The surface our binder covered was a patch of short helices and neighbouring loops, where nonpolar side chains lay among lysines and exposed backbone. It belonged to a helix-hairpin-helix domain-containing protein from Deinococcus, and the binder was a helical miniprotein of 90 residues. Plausible as they may seem, all the structures and binding effects here were computed, not measured.

The target sequence: MTTRILLALSAALLLAGPAQAQTIVCKAPININTATAAQLKAIGLGPKLIDEVHEYRPFKNAAHVKKEMGKYMKAASLTKFLTCIKFK

The starting binder: QLSSDSFFDLIYRAFRKIAKKNGVTISKEIAEDLFEILIKNENMEAAEKIEAKLKSKGYKISEEAFADFLVVLIDALLDPEALIEYLQAQ

Predicted structure:
Amino acid sequence: MTTRILLALSAALLLAGPAQAQTIVCKAPININTATAAQLKAIGLGPKLIDEVHEYRPFKNAAHVKKEMGKYMKAASLTKFLTCIKFK
Amino acid sequence: QLSSDSFFDLIYRAFRKIAKKNGVTISKEIAEDLFEILIKNENMEAAEKIEAKLKSKGYKISEEAFADFLVVLIDALLDPEALIEYLQAQ
Repeated sequence: MTTRILLALSAALLLAGPAQAQTIVCKAPININTATAAQLKAIGLGPKLIDEVHEYRPFKNAAHVKKEMGKYMKAASLTKFLTCIKFK
Repeated sequence: QLSSDSFFDLIYRAFRKIAKKNGVTISKEIAEDLFEILIKNENMEAAEKIEAKLKSKGYKISEEAFADFLVVLIDALLDPEALIEYLQAQ
């Protein structure tokens, strides 16, 4: 059973879910420090998260990404984002 | 080889702290298996395989703990000093 199935069940139990506002789609790894706003939008980041990327780049490591962006993402979305990015 | 053993002990210590917060005991062998999955796979595939491995061994971990495991695994490769700082903040 995938993580997405578990998230959907939890959301259905509580609220009918916040609309899957943060769906990360990773076709290929992106460089978080050089990616364009269009590339960030294409993987599913909303305007607030794109602003956070622009404010805090260059990111040194995954801990830095989690520190600055994790509070704006559900844990499952953060997981997918972390596996979609490169730093160099 | 010697730096690999030290390095892996650091990863294991970080995993153990995360697992303890979730009431779960992670063996050193599991930590090795998870790291191997990360270096052999890229993108979402690694995350899916890591999650599946934990489930197959009977571990019940929160999504937050899983994200923390991934941070440790990624930074162990990318920036080991960040992992040391993470352990000190715990």

Each variant was made from the best design up to that point, which I'll call the working design.

## Variant 1: F7L, N43G, L70I, L78Q

Together, F7L, N43G, L70I and L78Q were expected to strengthen the complex, and all four entered the working design. In a binder loop, N43 had only grazed the target, whereas glycine hydrogen-bonded through its backbone to target T83, perhaps helped by its flexibility. On the binder's fourth helix, position 70 moved from target T79 to the more hydrophobic L82. Q78 kept leucine's contacts with target N61 and F87, and position 7 stayed out of the interface. No single edit could be given the credit.

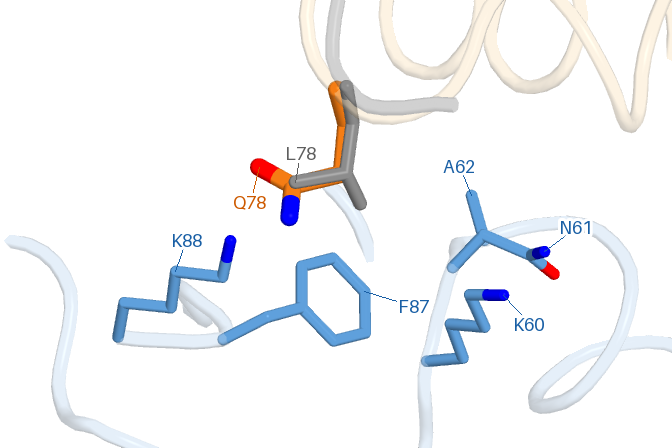
L78Q beside target N61 and F87, with the old side chain gray, the new one orange and target residues blue. These views use one predicted model apiece and draw its polar contacts as dashes; the discussion ignores those that don't recur across predictions.

## Variant 2: I70Q

Introducing I70Q brought a steep decline in predicted binding. Isoleucine had rested against target L82, while glutamine lay against target T79 instead. The likely cost was a hydrophobic contact that a polar amide could not replace.

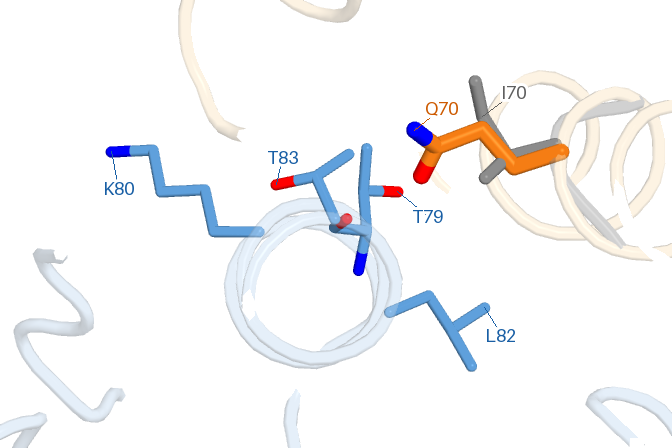
I70Q with target T79, L82 and T83.

## Variant 3: I74T

Set against the working design, the modelled affinity of I74T came out behind. On the fourth helix, I74 had spanned target A62 and L82, but threonine reached only A62. Being shorter and more polar, it presumably covered this nonpolar patch less well.

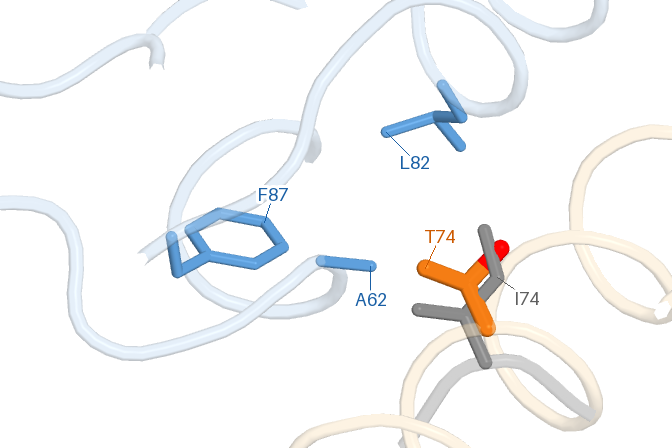
I74T with target A62, L82 and F87.

## Variant 4: D75N

The D75N variant showed sharply reduced binding in the prediction. This fourth-helix aspartate had nestled against target N61 and A62 and hydrogen-bonded to the backbone of A62 and A63. Asparagine kept only the bond to A62. Those alanines began a target helix, where free backbone NH groups suit a negative carboxylate, so a neutral amide was probably a poor cap despite its similar shape.

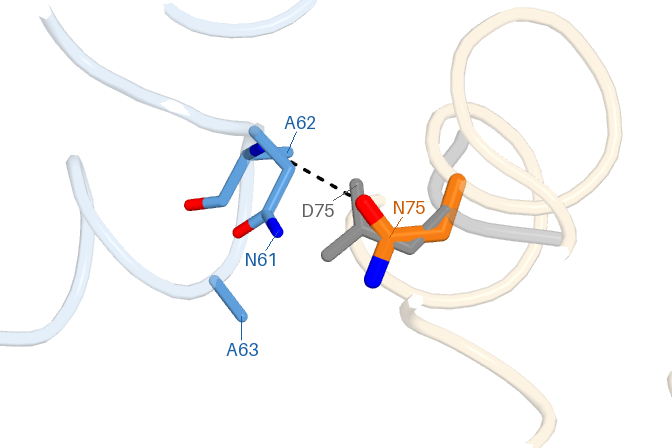
D75N with target N61, A62 and A63.

## Variant 5: D68N

As for D68N, it was predicted to bind more loosely. Earlier on the same binder helix, D68 had formed a salt bridge with target K66. Asparagine still hydrogen-bonded to that lysine, which suggested that the charge itself mattered.

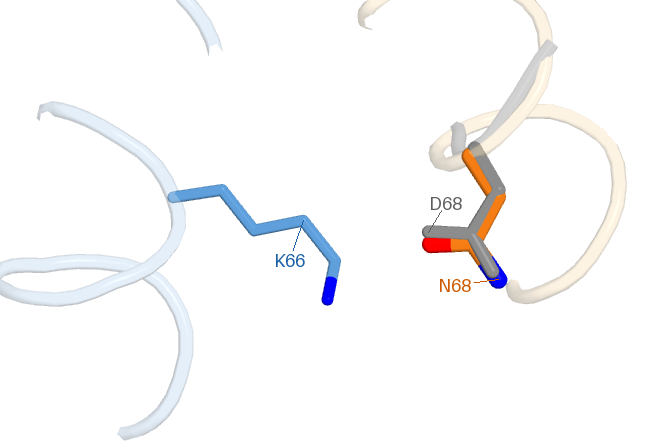
D68N with target K66.

## Variant 6: G43N, E64I, D75P, A82L

With G43N, E64I, D75P and A82L, computed binding deteriorated badly. The binder could not be placed reliably, so only the old contacts were known: G43 had bonded to target T83, E64 had touched target A75, D75 had capped a target helix, and A82 had brushed target N61. Proline, which lacks the carboxylate and disrupts helices, was a natural suspect, though its effect was not isolated.

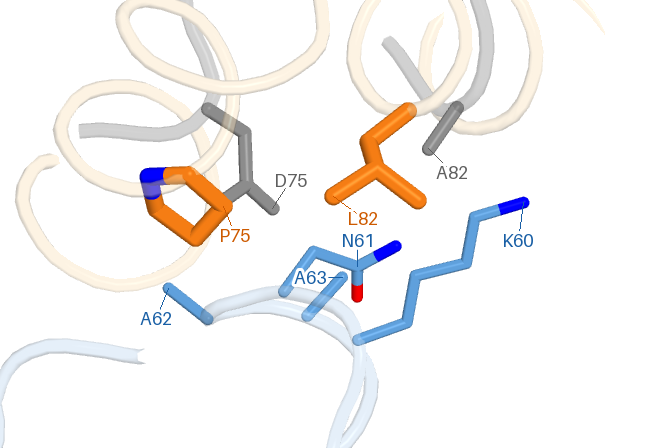
D75P and A82L, laid onto the working design's pose, with target K60, N61, A62 and A63.

## Variant 7: F66Y, V71W, Q78F, A82H

The combination of F66Y, V71W, Q78F and A82H was expected to weaken the complex greatly. Again, no trustworthy arrangement emerged. Previously, F66 had met target T79, V71 had fitted among target A62, A63 and K66, and Q78 and A82 had lain by target N61. Every edit added bulk, so crowding was a possible explanation.

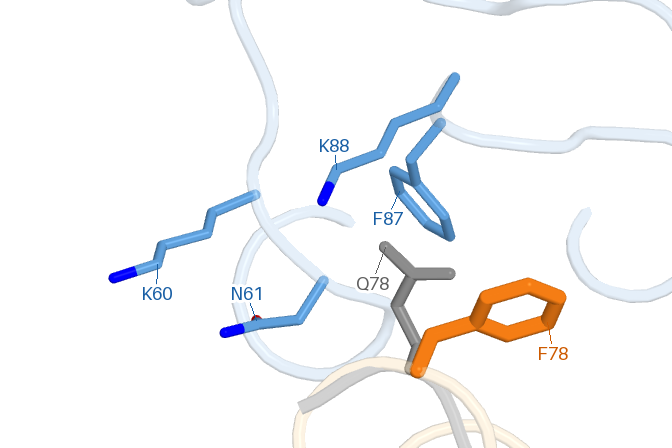
Q78F, superimposed on the working design's pose, with target N61 and F87.

## Variant 8: D79H

Putting in D79H gave a decline in predicted binding. From the loop after the fourth helix, aspartate had both touched and hydrogen-bonded to target N61. Histidine bonded instead to the backbone of target K60, apparently an inadequate exchange for the small acid's fit against N61.

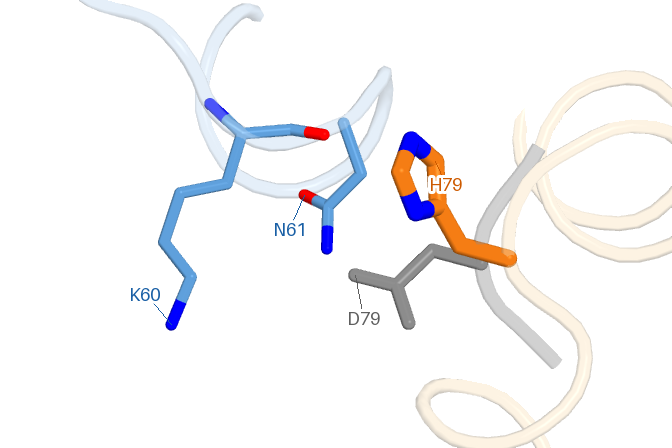
D79H with target K60 and N61.

## Variant 9: A82L

The computed affinity of A82L alone fell behind that of the working design. On the fifth helix, leucine made fuller contact with target N61 than alanine had. Elsewhere, however, binder E42 lost target P29, and G43 lost its bonds to target T83. Extra bulk at one end of the interface may have shifted the other.

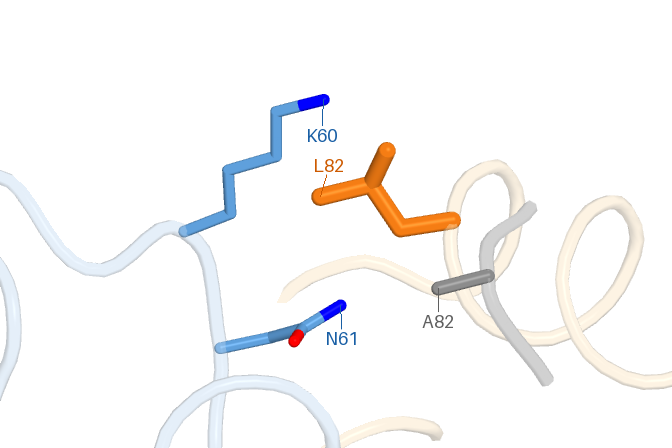
A82L with target K60 and N61.

## Variant 10: F66L

The F66L variant showed improved binding in the model and became the working design. Both side chains leaned on target T79 from the fourth helix. With leucine, binder I70 also reached T79, although G43 lost its bond to the backbone of target T83 and Q78 let go of target N61. The smaller residue may have let the helix settle better, but the contacts did not clearly explain the gain.

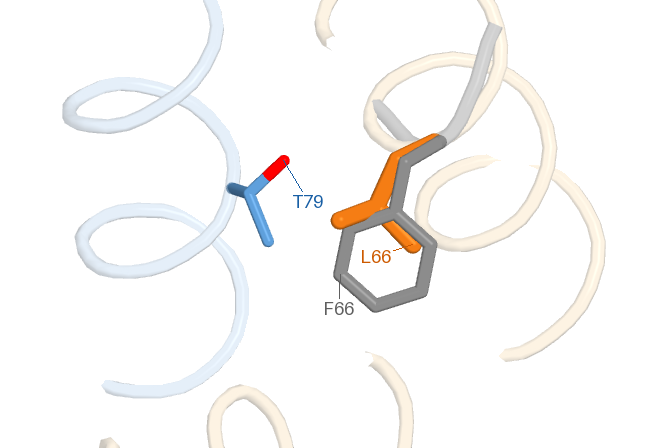
F66L with target T79.

## Variant 11: A47L, E63F, A67R, D68E

Turning to A47L, E63F, A67R and D68E, this variant was predicted to bind far more loosely. It had no dependable position on the target. Before, A47 had sat against target T83, E63 and A67 had skimmed the target helix carrying A75 and T79, and D68 had paired with target K66. Larger side chains might not have fitted, and arginine might have repelled that lysine, but these effects could not be separated.

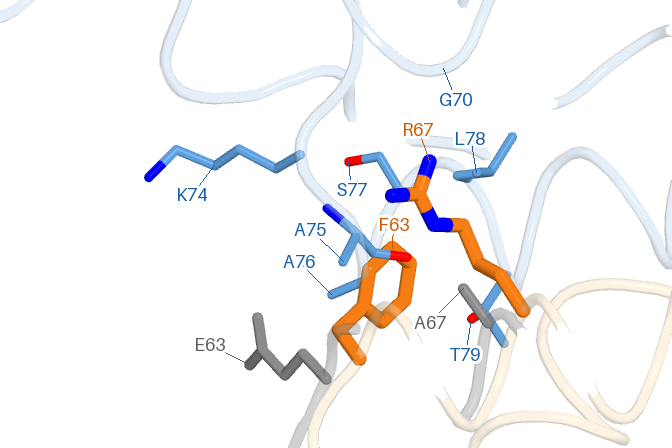
A67R and E63F, laid onto the working design's pose, with target A75, A76, L78 and T79.

## Variant 12: I70Y

For I70Y, modelled binding deteriorated severely. Isoleucine had touched target T79 and L82, whereas tyrosine touched T79 and T83. Like glutamine earlier, it missed target L82, suggesting that this spot suited a compact aliphatic side chain able to reach that leucine.

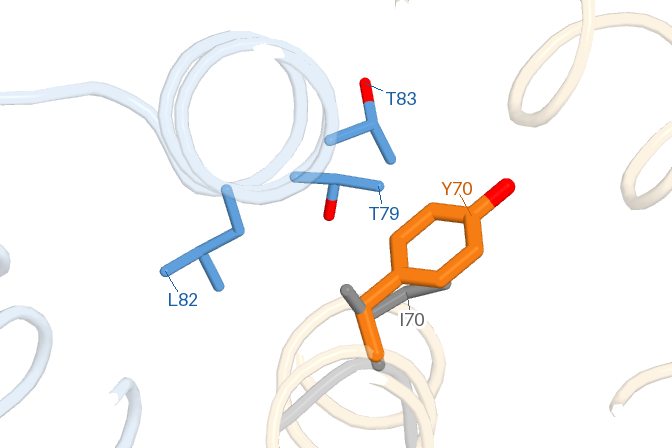
I70Y with target T79, L82 and T83.

## Variant 13: M44N

M44N was expected to strengthen the complex, and it was carried forward. At the start of the third helix, methionine had lain against target V25, C26 and K80. Asparagine stayed against V25 and K80 and added hydrogen bonds to the backbone of C26 and K80, including one from its own backbone to C26. Satisfying that exposed backbone, as methionine's side chain could not, probably outweighed binder I70's loss of target T79.

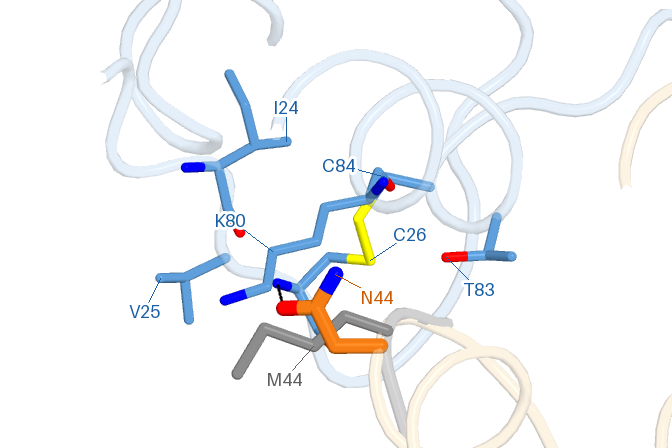
M44N with target V25, C26 and K80.

## Variant 14: E42S, N44M, Y59L, D75N

Introducing E42S, N44M, Y59L and D75N produced a large drop in predicted binding. Serine hardly reached target A28 and P29, where the loop's glutamate had rested. Methionine gave up the hydrogen bonds at position 44, N75 no longer bonded to target A62 or A63, and position 59 had no lasting contact either way. Single edits had already favoured N44 and D75, so losing them plausibly explained much of the drop.

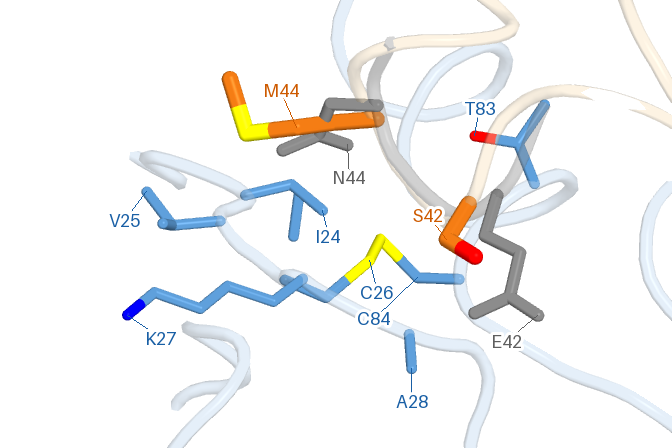
N44M and E42S with target V25, C26, K27 and A28.

## Variant 15: L38Q

The predicted affinity of L38Q came out about even with the working design, and the edit was not kept. Neither side chain on the second helix engaged the target steadily. Binder N44 gained a hydrogen bond to target T83, without evident benefit.

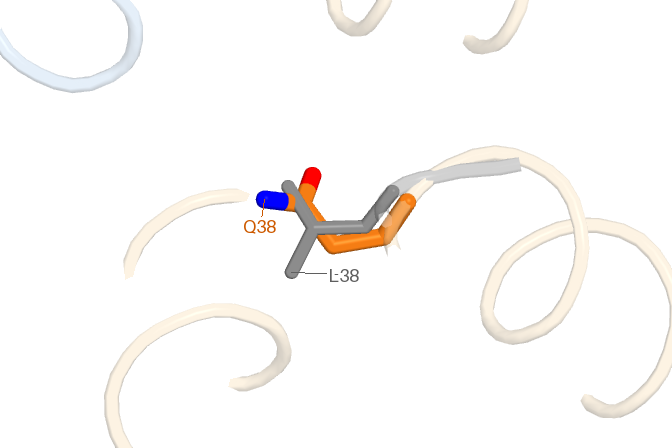
L38Q, with no target residue near enough to draw.

## Variant 16: R16S

The R16S variant showed essentially unchanged binding in the model and was set aside. This first-helix position made no stable target contact before or after, which probably explained why removing its charge mattered so little.

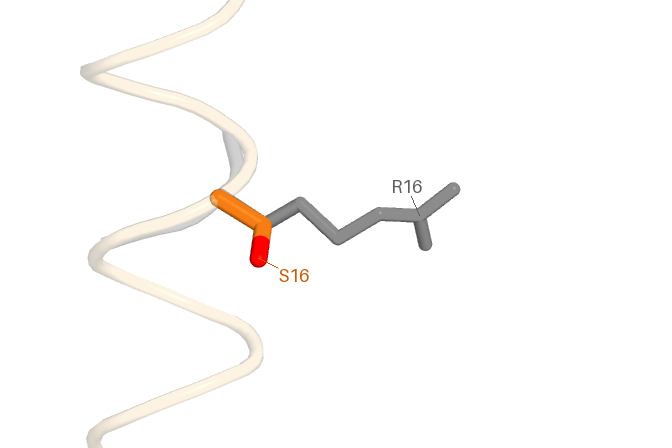
R16S, with no target residue in drawing range.

## Variant 17: K60S

As for K60S on the binder, it was predicted to bind much like the working design, which stayed as it was. Neither lysine nor serine in this loop held on to the target, so there was seemingly little to gain or lose.

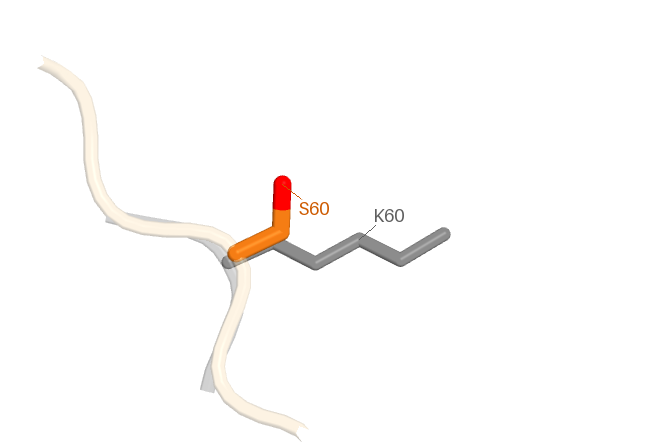
The binder's K60S edit, with no target residue close enough to show.

## Variant 18: G43T, A47M, Q78G, A82H

With G43T, A47M, Q78G and A82H, binding was computed to deteriorate greatly. Threonine touched and hydrogen-bonded to target T83, and methionine reached target T79 as well as T83. Yet nearby binder N44 lost target V25 and some of its backbone hydrogen bonds, perhaps through crowding. At the other end, glycine abandoned target F87, and histidine only skimmed target N61, where alanine had by now settled. Any of these changes could have contributed.

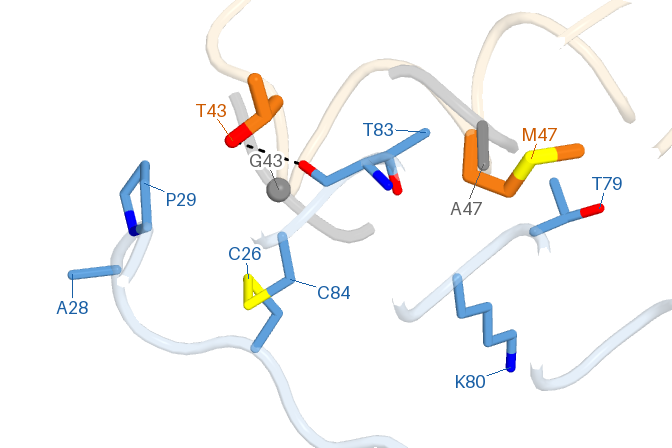
G43T and A47M with target C26, T79, K80 and T83.

## Variant 19: A67V

A67V was expected to leave the complex about as strong as before, and it was not adopted. Alanine on the fourth helix had made only glancing contacts, while valine pressed against target K66, A75 and L78. There was apparently room for it, but more contact brought no clear predicted gain.

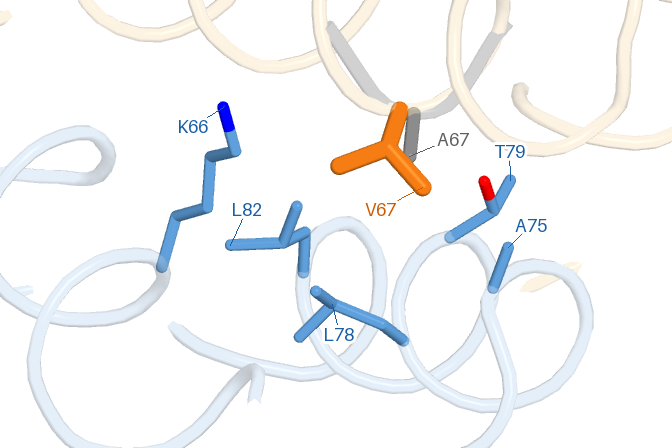
A67V with target K66, A75 and L78.

## The design and its target

The best design overall was variant 13, carrying F7L, N43G, M44N, F66L, L70I and L78Q. It was predicted to bind far better than the starting binder, and its interface was modelled with confidence.

Its sequence: QLSSDSLFDLIYRAFRKIAKKNGVTISKEIAEDLFEILIKNEGNEAAEKIEAKLKSKGYKISEEALADFIVVLIDALQDPEALIEYLQAQ

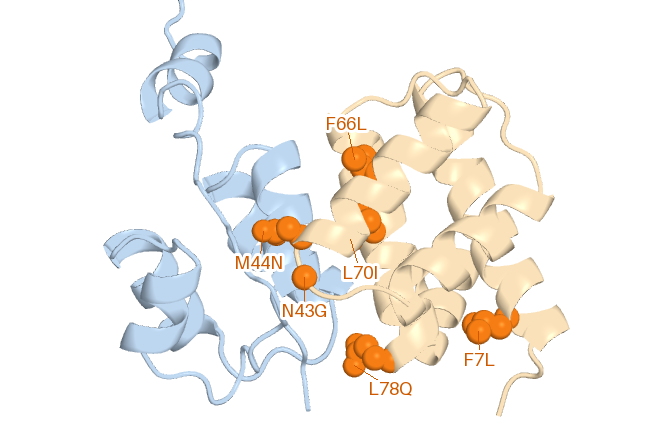
The whole final complex, with the target pale blue, the binder pale orange and side chains that differ from the start as orange spheres.

So what did this target want? The predictions favoured a fourth helix presenting compact aliphatic side chains: L66 against target T79, I70 and I74 against target L82, and V71 among target A62, A63 and K66. Around that strip they favoured aspartates, with D68 pairing with target K66, D79 bonding to target N61 and, above all, D75 capping the target helix at A62 and A63.

A second anchor lay at the start of the binder's third helix, where the predictions preferred asparagine at 44 for its bonds to the backbone of target C26 and K80. Beside it sat the small G43 and A47, both meeting target T83, though neither was tested alone. Binder positions 16, 38 and 60 tolerated the edits tried.

The predictions argued against neutralising the aspartates, putting polar residues at 70 or 74, and placing tyrosine at 70 or leucine at 82. Enlarging several interface residues at once also fared poorly. What they favoured was modest nonpolar side chains on the target's helices, with short polar ones placed to meet its lysine K66 and its exposed backbone.